# Shaping a minibinder for an OsmC-like protein

The target is an OsmC-like protein from Alphaproteobacteria, or possibly one domain of it: MVKPPPTPDIPPSLGGKRALDFVVAQAKADPSAVRTLRCRTVAQGRLSQLNYIRDLPPQPVMEDEPEGILGEAAAPNASEALLAALGSCLSIGIHANALARGIPIRSLELSVEADINMTSVWGAGDLHPKTIGFESIRVAVSIDADASRKVLAAMIKHTVLWSPVANTLHNPVHLDVGLTPATPAVPAAA

Its site is a largely helical surface mixing hydrophobic and basic side chains, bordered by loops and a strand.

The starting binder has 65 residues and meets the site with two helices: RKLTMPEITRNMQARDRQFWAEIDALKASGLDTGAEIDAALDSYWADYEAYEEAMPQGRKDWLAQ

Predicted complex (target, then binder):
Amino acid sequence: MVKPPPTPDIPPSLGGKRALDFVVAQAKADPSAVRTLRCRTVAQGRLSQLNYIRDLPPQPVMEDEPEGILGEAAAPNASEALLAALGSCLSIGIHANALARGIPIRSLELSVEADINMTSVWGAGDLHPKTIGFESIRVAVSIDADASRKVLAAMIKHTVLWSPVANTLHNPVHLDVGLTPATPAVPAAA
Amino acid sequence: RKLTMPEITRNMQARDRQFWAEIDALKASGLDTGAEIDAALDSYWADYEAYEEAMPQGRKDWLAQ
């Protein structure tokens, strides 16, 4: 397999030290602030969904279809989307922490892998007892930056410890899934 | 009793804050030589590896129960 090309250089002004300092000051001024993040997932049929987040173009998520269908090329599946969220969160954290410490980064790439047994098929397949969900997740960080490898390793561990997505994955979160009230029936036409 | 994942995470976060405070103090006092930085890193890494070993083996032990 051909290795991917080097990650393009990151512009020095992306996120900017001044912008970061502002965000940090705001967070320290109100450390108990809570934000609600929202996503609206709308099924499209054929195991395809569209995810609406703010005014952004909707993002598709699909489970691969059996042979001969272009599902594997059309969109990530739900488990893959979770890996992308983790990689993105860690990449953002590494950039922010490097910027805070005055460490220029020339390139940054994360490889995210996970192992999962999906034979339960969401409850429709093999239901003998087994672990459901990722058995393990592995993240490899490739970084070119102006700090020793030991300092970079410590900064990466710091990023993982304080990443919202990483913490959501390896610490319990209350999950409340409920059925909304039924829509009233439409009266029959007179 | 065995520590839960949230307890392990908080212990690691506390140690991580201590480590970066130590680095900042060395820089502020002009004692941030390569040897002093390396010593702080070695200590941090040793403690972190101990916590990390408890996590993977903790989950493995958990799943084997």
């Amino acid at each position: 397999m051909v290795k991917p090309p080097p990650t393009p250089d990151i512009p020095p002004s992306l996120g900017g030290k001044r912008a970061l300092d502002f965000v940090v000051a705001q967070a320290k001024a109100d450390p108990s602030a809570v934000r609600t993040l929202r996503c609206r997932t709308v099924a499209q049929g054929r195991l395809s969904q569209l995810n609406y987040i703010r005014d952004l173009p909707p993002q598709p998520v699909m489970e691969d279809e059996p042979e001969g269908i272009l599902g594997e090329a059309a969109a990530p599946n739900a488990s893959e989307a979770l890996l992308a969220a983790l990689g993105s969160c860690l990449s953002i954290g590494i950039h922010a922490n490097a910027l805070a410490r005055g460490i220029p980064i020339r390139s940054l790439e994360l490889s995210v892998e996970a192992d999962i047994n999906m034979t339960s098929v969401w409850g429709a397949g093999d239901l003998h007892p087994k672990t459901i969900g990722f058995e393990s997740i592995r993240v490899a960080v490739s970084i070119d930056a102006d700090a020793s490898r030991k300092v970079l390793a410590a900064m990466i561990k710091h990023t993982v410890l304080w990443s919202p997505v990483a913490n959501t994955l390896h610490n319990p979160v209350h999950l409340d899934v409920g059925l909304t009230p039924a829509t009233p029936a439409v009266p029959a036409a007179a | 009793r065995k520590l839960t994942m949230p307890e392990i995470t908080r212990n690691m976060q506390a140690r991580d804050r201590q480590f970066w405070a130590e680095i900042d103090a060395l820089k502020a006092s002009g004692l941030d030589t390569g040897a002093e930085i390396d010593a702080a890193l070695d200590s941090y890494w040793a403690d972190y590896e101990a916590y990390e070993e408890a996590m993977p083996q903790g989950r493995k032990d958990w799943l084997a129960q």

All structures and effects here come from computational prediction, so real binding may differ. Each variant is built on, and compared with, the best design so far, called the template.

## 1. W45L

In binder helix 2, W45 rests against target A153 and K157. What happens with a smaller hydrophobic residue?

The mutation is expected to enhance affinity greatly, and this variant becomes the template. L45 keeps both contacts and adds target K150 and A154, suggesting that leucine fits this alanine patch better than a bulky ring.

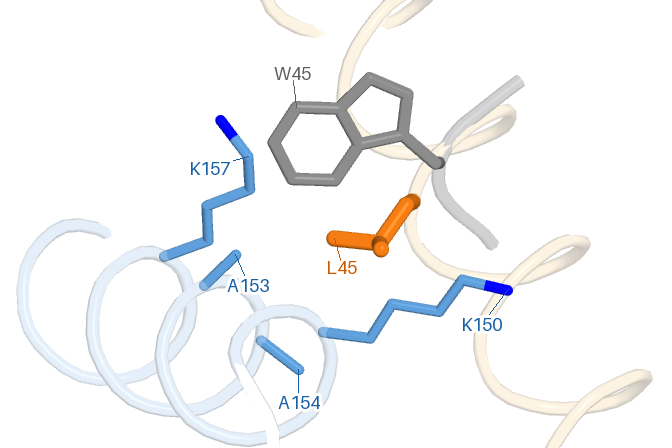
W45L beside target K150, A153, A154 and K157, with the old side chain gray, the new orange and target residues blue. Only one of the repeated predictions is pictured each time, with dashes for its possible hydrogen bonds; a bond that most other predictions lack is treated as absent in the text.

## 2. K60L

Binder K60, late in helix 2, forms a salt bridge with target E135. Does removing its charge matter?

Predicted affinity is about the same, and the template stays. L60 makes no lasting target contact, so the bridge probably contributes little.

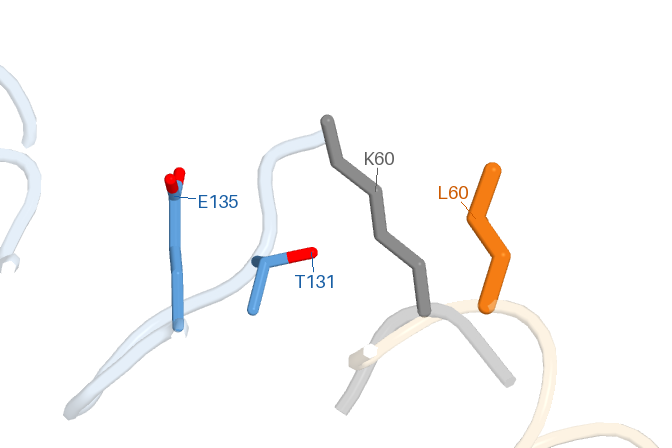
K60L near target T131 and E135.

## 3. D16S+L41Q+Y51F+K60L

In binder helix 1, D16 hydrogen-bonds to target H158 and W162. In helix 2, L41 touches target K150 and V151, Y51 touches L161, and K60 pairs with E135. How does replacing all four fare?

It is expected to reduce affinity sharply and is discarded. No reliable binding arrangement emerges. Losing D16's bonds or L41's hydrophobic contact could be responsible, but neither is isolated.

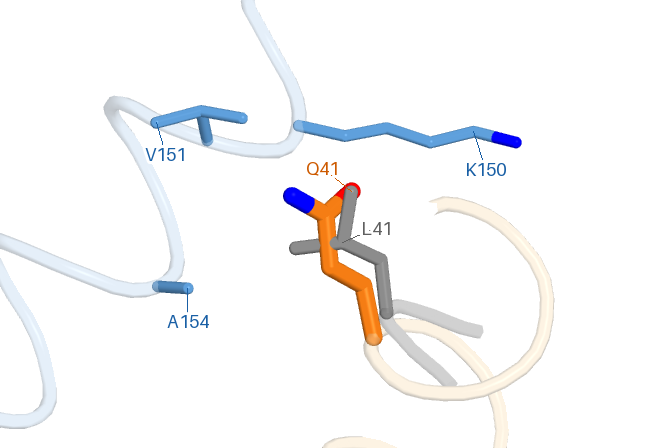
L41Q overlaid on the template's pose, with target K150, V151 and A154.

## 4. M5K+P56L+Q57E+D61E

Binder M5, in helix 1, grazes target H170 and N171, while P56, Q57 and D61 in helix 2 lack stable target contacts. What does changing them do?

Together they are expected to enhance affinity, and all four enter the template. The new residues add no contacts, but binder P6 regains target P172, T9 bonds to N171, and R59 to E135's backbone. The benefit may be indirect.

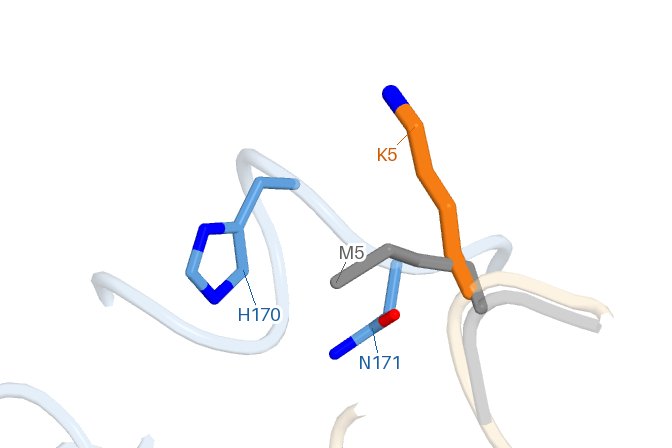
M5K near target H170 and N171.

## 5. Y48Q+M55S+R59K

Along binder helix 2, Y48 bonds to target K157's backbone and lies against K157 and L161. M55 touches target H170, and R59 bonds to E135's backbone. How do smaller side chains fare?

They are expected to reduce affinity greatly, so the template stands. The binder cannot be placed with confidence, possibly because two hydrophobic contacts disappear together.

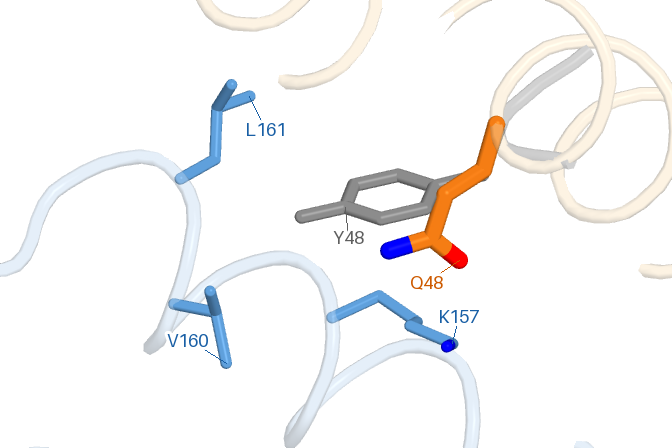
Y48Q overlaid on the template's pose, with target K157, V160 and L161.

## 6. R59H

Binder R59 both leans on target E135 and bonds to its backbone. What does histidine do here?

Affinity is expected to hold roughly steady, and the template is kept. H59 preserves the backbone bond, which suggests that arginine is dispensable.

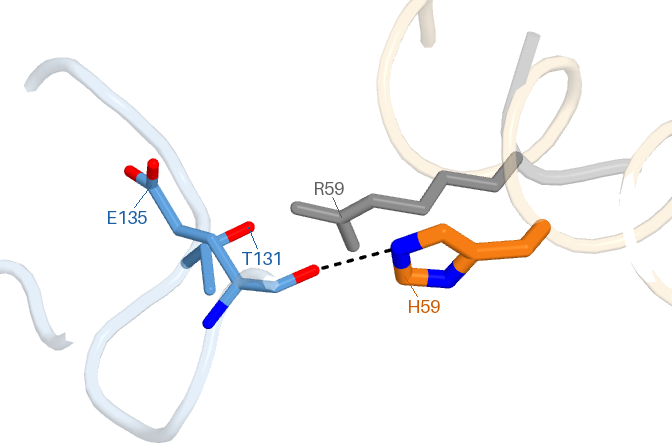
R59H near target T131 and E135.

## 7. D16N+D38E+Y51H+M55F

Binder D16 bonds to target H158 and W162. In helix 2, D38 pairs with target K150, Y51 touches L161, and M55 touches H170. What follows from substituting related side chains?

The variant is expected to reduce affinity severely and is set aside. With no dependable pose, the cause is unclear, though neutralizing D16 is one candidate.

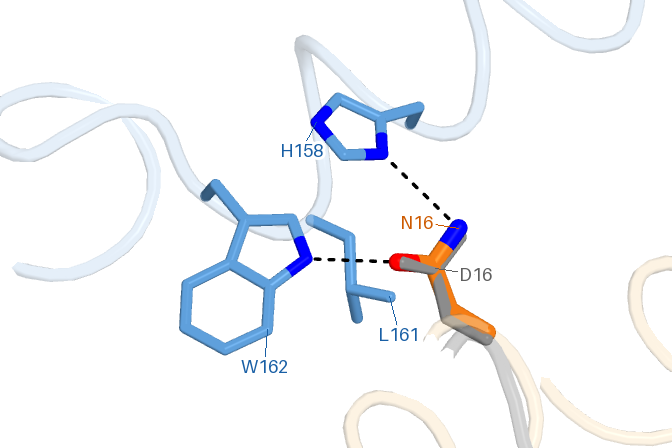
D16N beside target H158, L161 and W162.

## 8. D16G+Y48F+E52N+R59I

Binder D16 engages target H158 and W162, Y48 and E52 engage K157 by a backbone bond and a salt bridge, and R59 meets E135. What if these polar groups change?

This is expected to reduce affinity greatly, leaving the template in place. No convincing complex forms. Several polar links are probably lost at once, and glycine may also loosen helix 1.

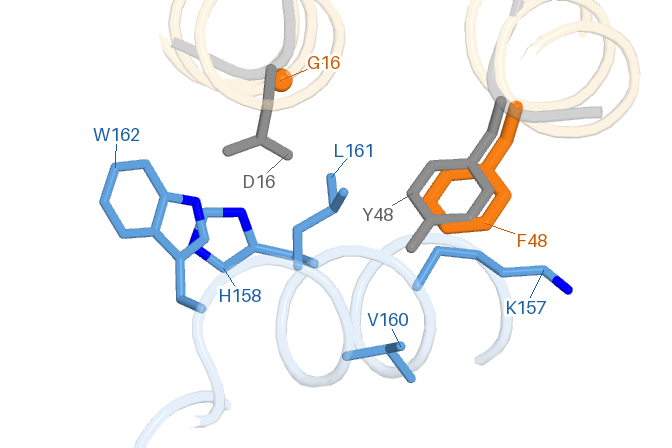
Y48F and D16G with target K157, H158, V160, L161 and W162.

## 9. T9L+Q13I+D38L+R59K

In binder helix 1, T9 bonds to target N171 and Q13 touches L161 and W162. Binder D38 pairs with target K150, and R59 meets E135. How does a more hydrophobic face perform?

It is expected to reduce affinity steeply and is dropped. Its placement is uncertain, perhaps because leucines cannot replace the hydrogen bond and salt bridge.

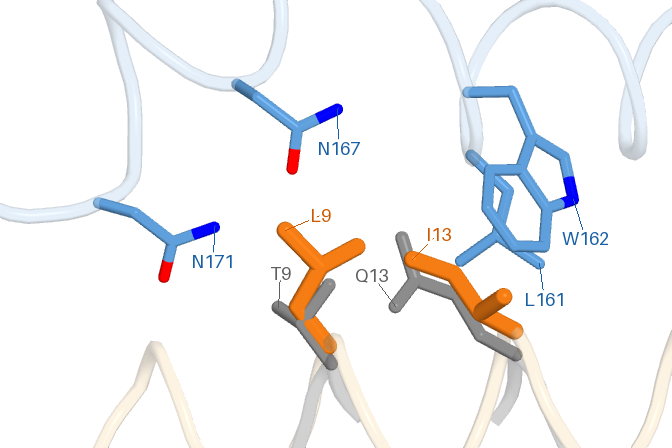
Q13I and T9L overlaid on the template's pose, with target L161, W162, N167 and N171.

## 10. K5N+R17Y+L41M

Binder K5 brushes target H170 and N171, R17 in helix 1 lies against W162, and L41 touches K150 and V151. What is the effect of exchanging them?

The trio is expected to reduce affinity and is not kept. N5 and M41 retain the same neighbors, but Y17 leaves target W162, and binder W62 loses target K130. Either loss might contribute.

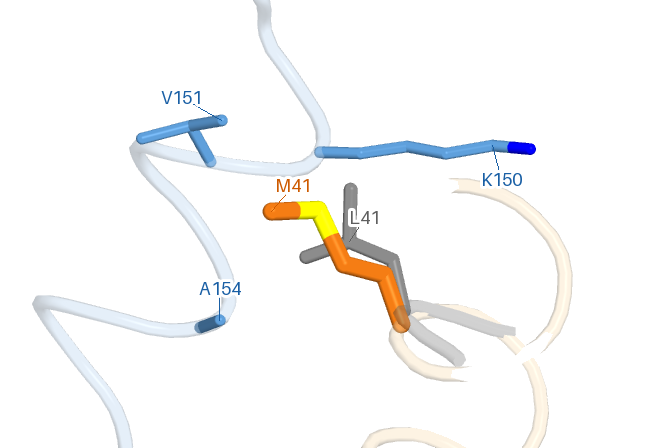
L41M beside target K150, V151 and A154.

## 11. P6A+Q18E+R59Y

In binder helix 1, P6 touches target P172 and Q18 has no steady partner, while R59 in helix 2 meets target E135. How does this combination compare?

Little change in affinity is expected, and the template remains. Y59 keeps the backbone bond. Contacts with target P172 and N171 lapse, suggesting that this edge tolerates change.

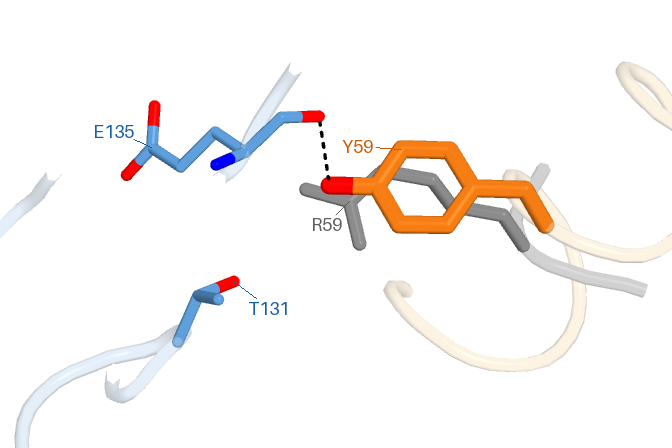
R59Y near target T131 and E135.

## 12. T9S+Y48W+M55S+R59Q

Binder T9 contacts target N171, Y48 contacts K157 and L161, M55 contacts H170, and R59 contacts E135. What comes of enlarging the ring and shrinking the rest?

These mutations are expected to reduce affinity greatly, and none is retained. W48 lacks the bond to target K157's backbone, S9 only skims the surface, and binder Y51 loses target L161. Hydrogen bonds from S55 to target H170 and Q59 to E135 apparently cannot compensate.

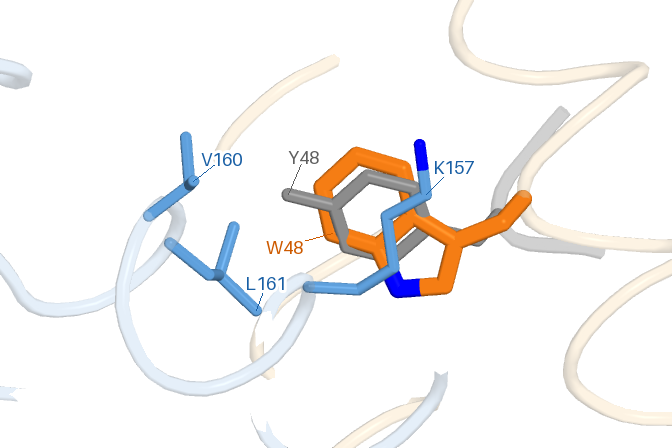
Y48W beside target K157, V160 and L161.

## 13. Y48W

Binder Y48 combines contact with target K157 and L161 with a bond to K157's backbone. What does tryptophan do alone?

It is expected to reduce affinity, so tyrosine stays. W48 additionally reaches target V160, but the backbone bond disappears, as does binder E52's bridge to K157. Those polar links seem worth more than a larger ring. The steeper decline in variant 12 probably involves its other mutations.

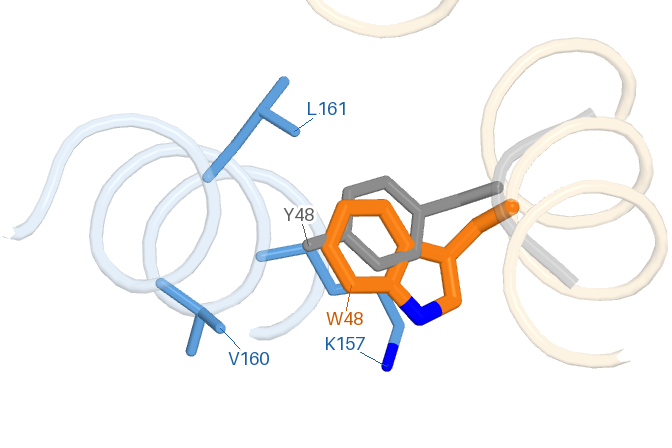
Y48W with target K157, V160 and L161.

## 14. K27E+G58L+R59H

Binder K27 in helix 1 and G58 in helix 2 have no consistent target contacts, while R59 meets target E135. What happens when all three change?

The combination is expected to enhance affinity and becomes the template. Binder E27 and D24 both form salt bridges with target R101, H59 keeps the backbone bond, and L58 finds no steady partner. Since R59H alone is neutral, the charge reversal is a plausible cause, although replacing glycine could also stabilize helix 2.

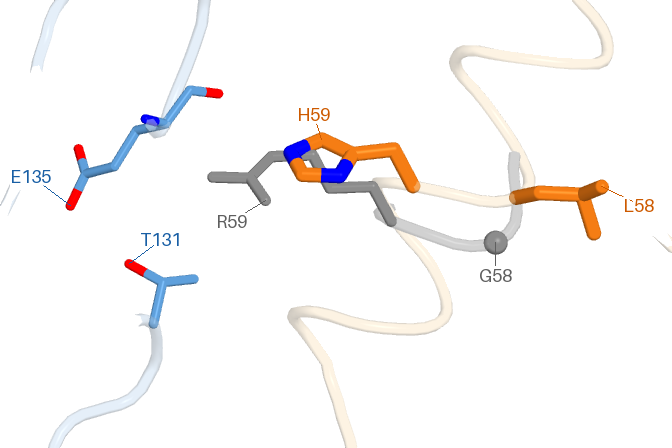
R59H and G58L near target T131 and E135.

## 15. D16E+L41V+D42L

Binder D16 bonds to target H158 and W162, L41 touches K150 and V151, and D42 in helix 2 pairs with K150. How do these replacements fare?

They are expected to reduce affinity sharply and are not adopted. E16 keeps its bonds, but V41 misses target V151, L42 cannot form the salt bridge, and binder W20 loses target H158. These losses may add up.

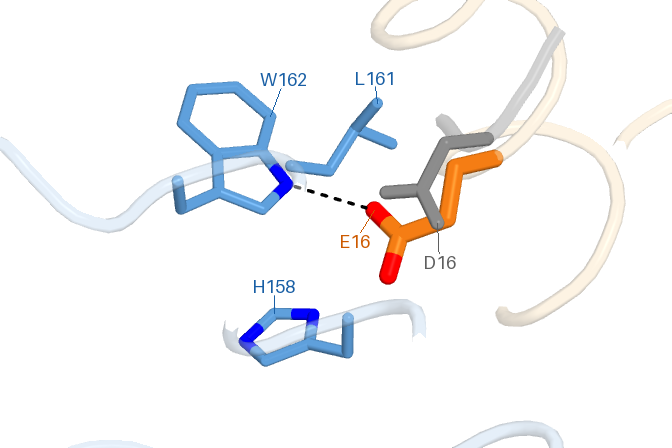
D16E beside target H158, L161 and W162.

## What the target wants

The best design is variant 14, carrying M5K+K27E+W45L+P56L+Q57E+G58L+R59H+D61E, which together are expected to enhance affinity greatly over the start: RKLTKPEITRNMQARDRQFWAEIDALEASGLDTGAEIDAALDSYLADYEAYEEAMLELHKEWLAQ

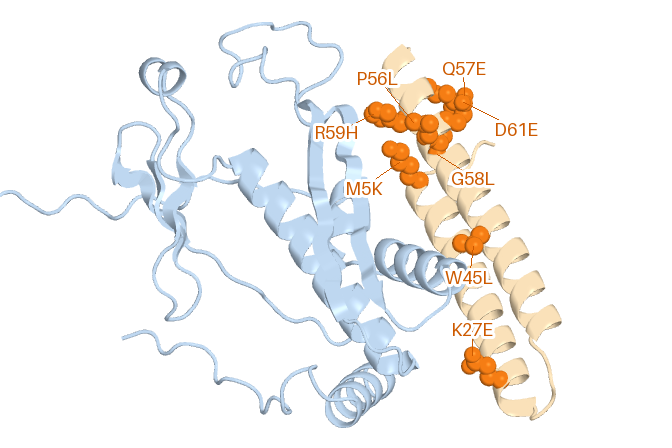
The final complex, with the target pale blue, the binder pale orange and side chains differing from the start as orange spheres.

The predictions favor leucine over tryptophan at binder position 45, against target A153 and A154, and tyrosine at 48, bonding to target K157's backbone. Single mutations support both choices.

With less direct evidence, they favor keeping binder D16 and W20 at target H158, and hydrophobic L41, Y51 and M55 at target V151, L161 and H170, respectively. Acidic binder residues suit the target's basic ones: D24 and E27 for R101, D38 and D42 for K150, and E52 for K157.

Binder positions 59 and 60 tolerate some change. The predictions disfavor tryptophan at 45 or 48, and combinations that replace D16 or strip away several polar or hydrophobic contacts together.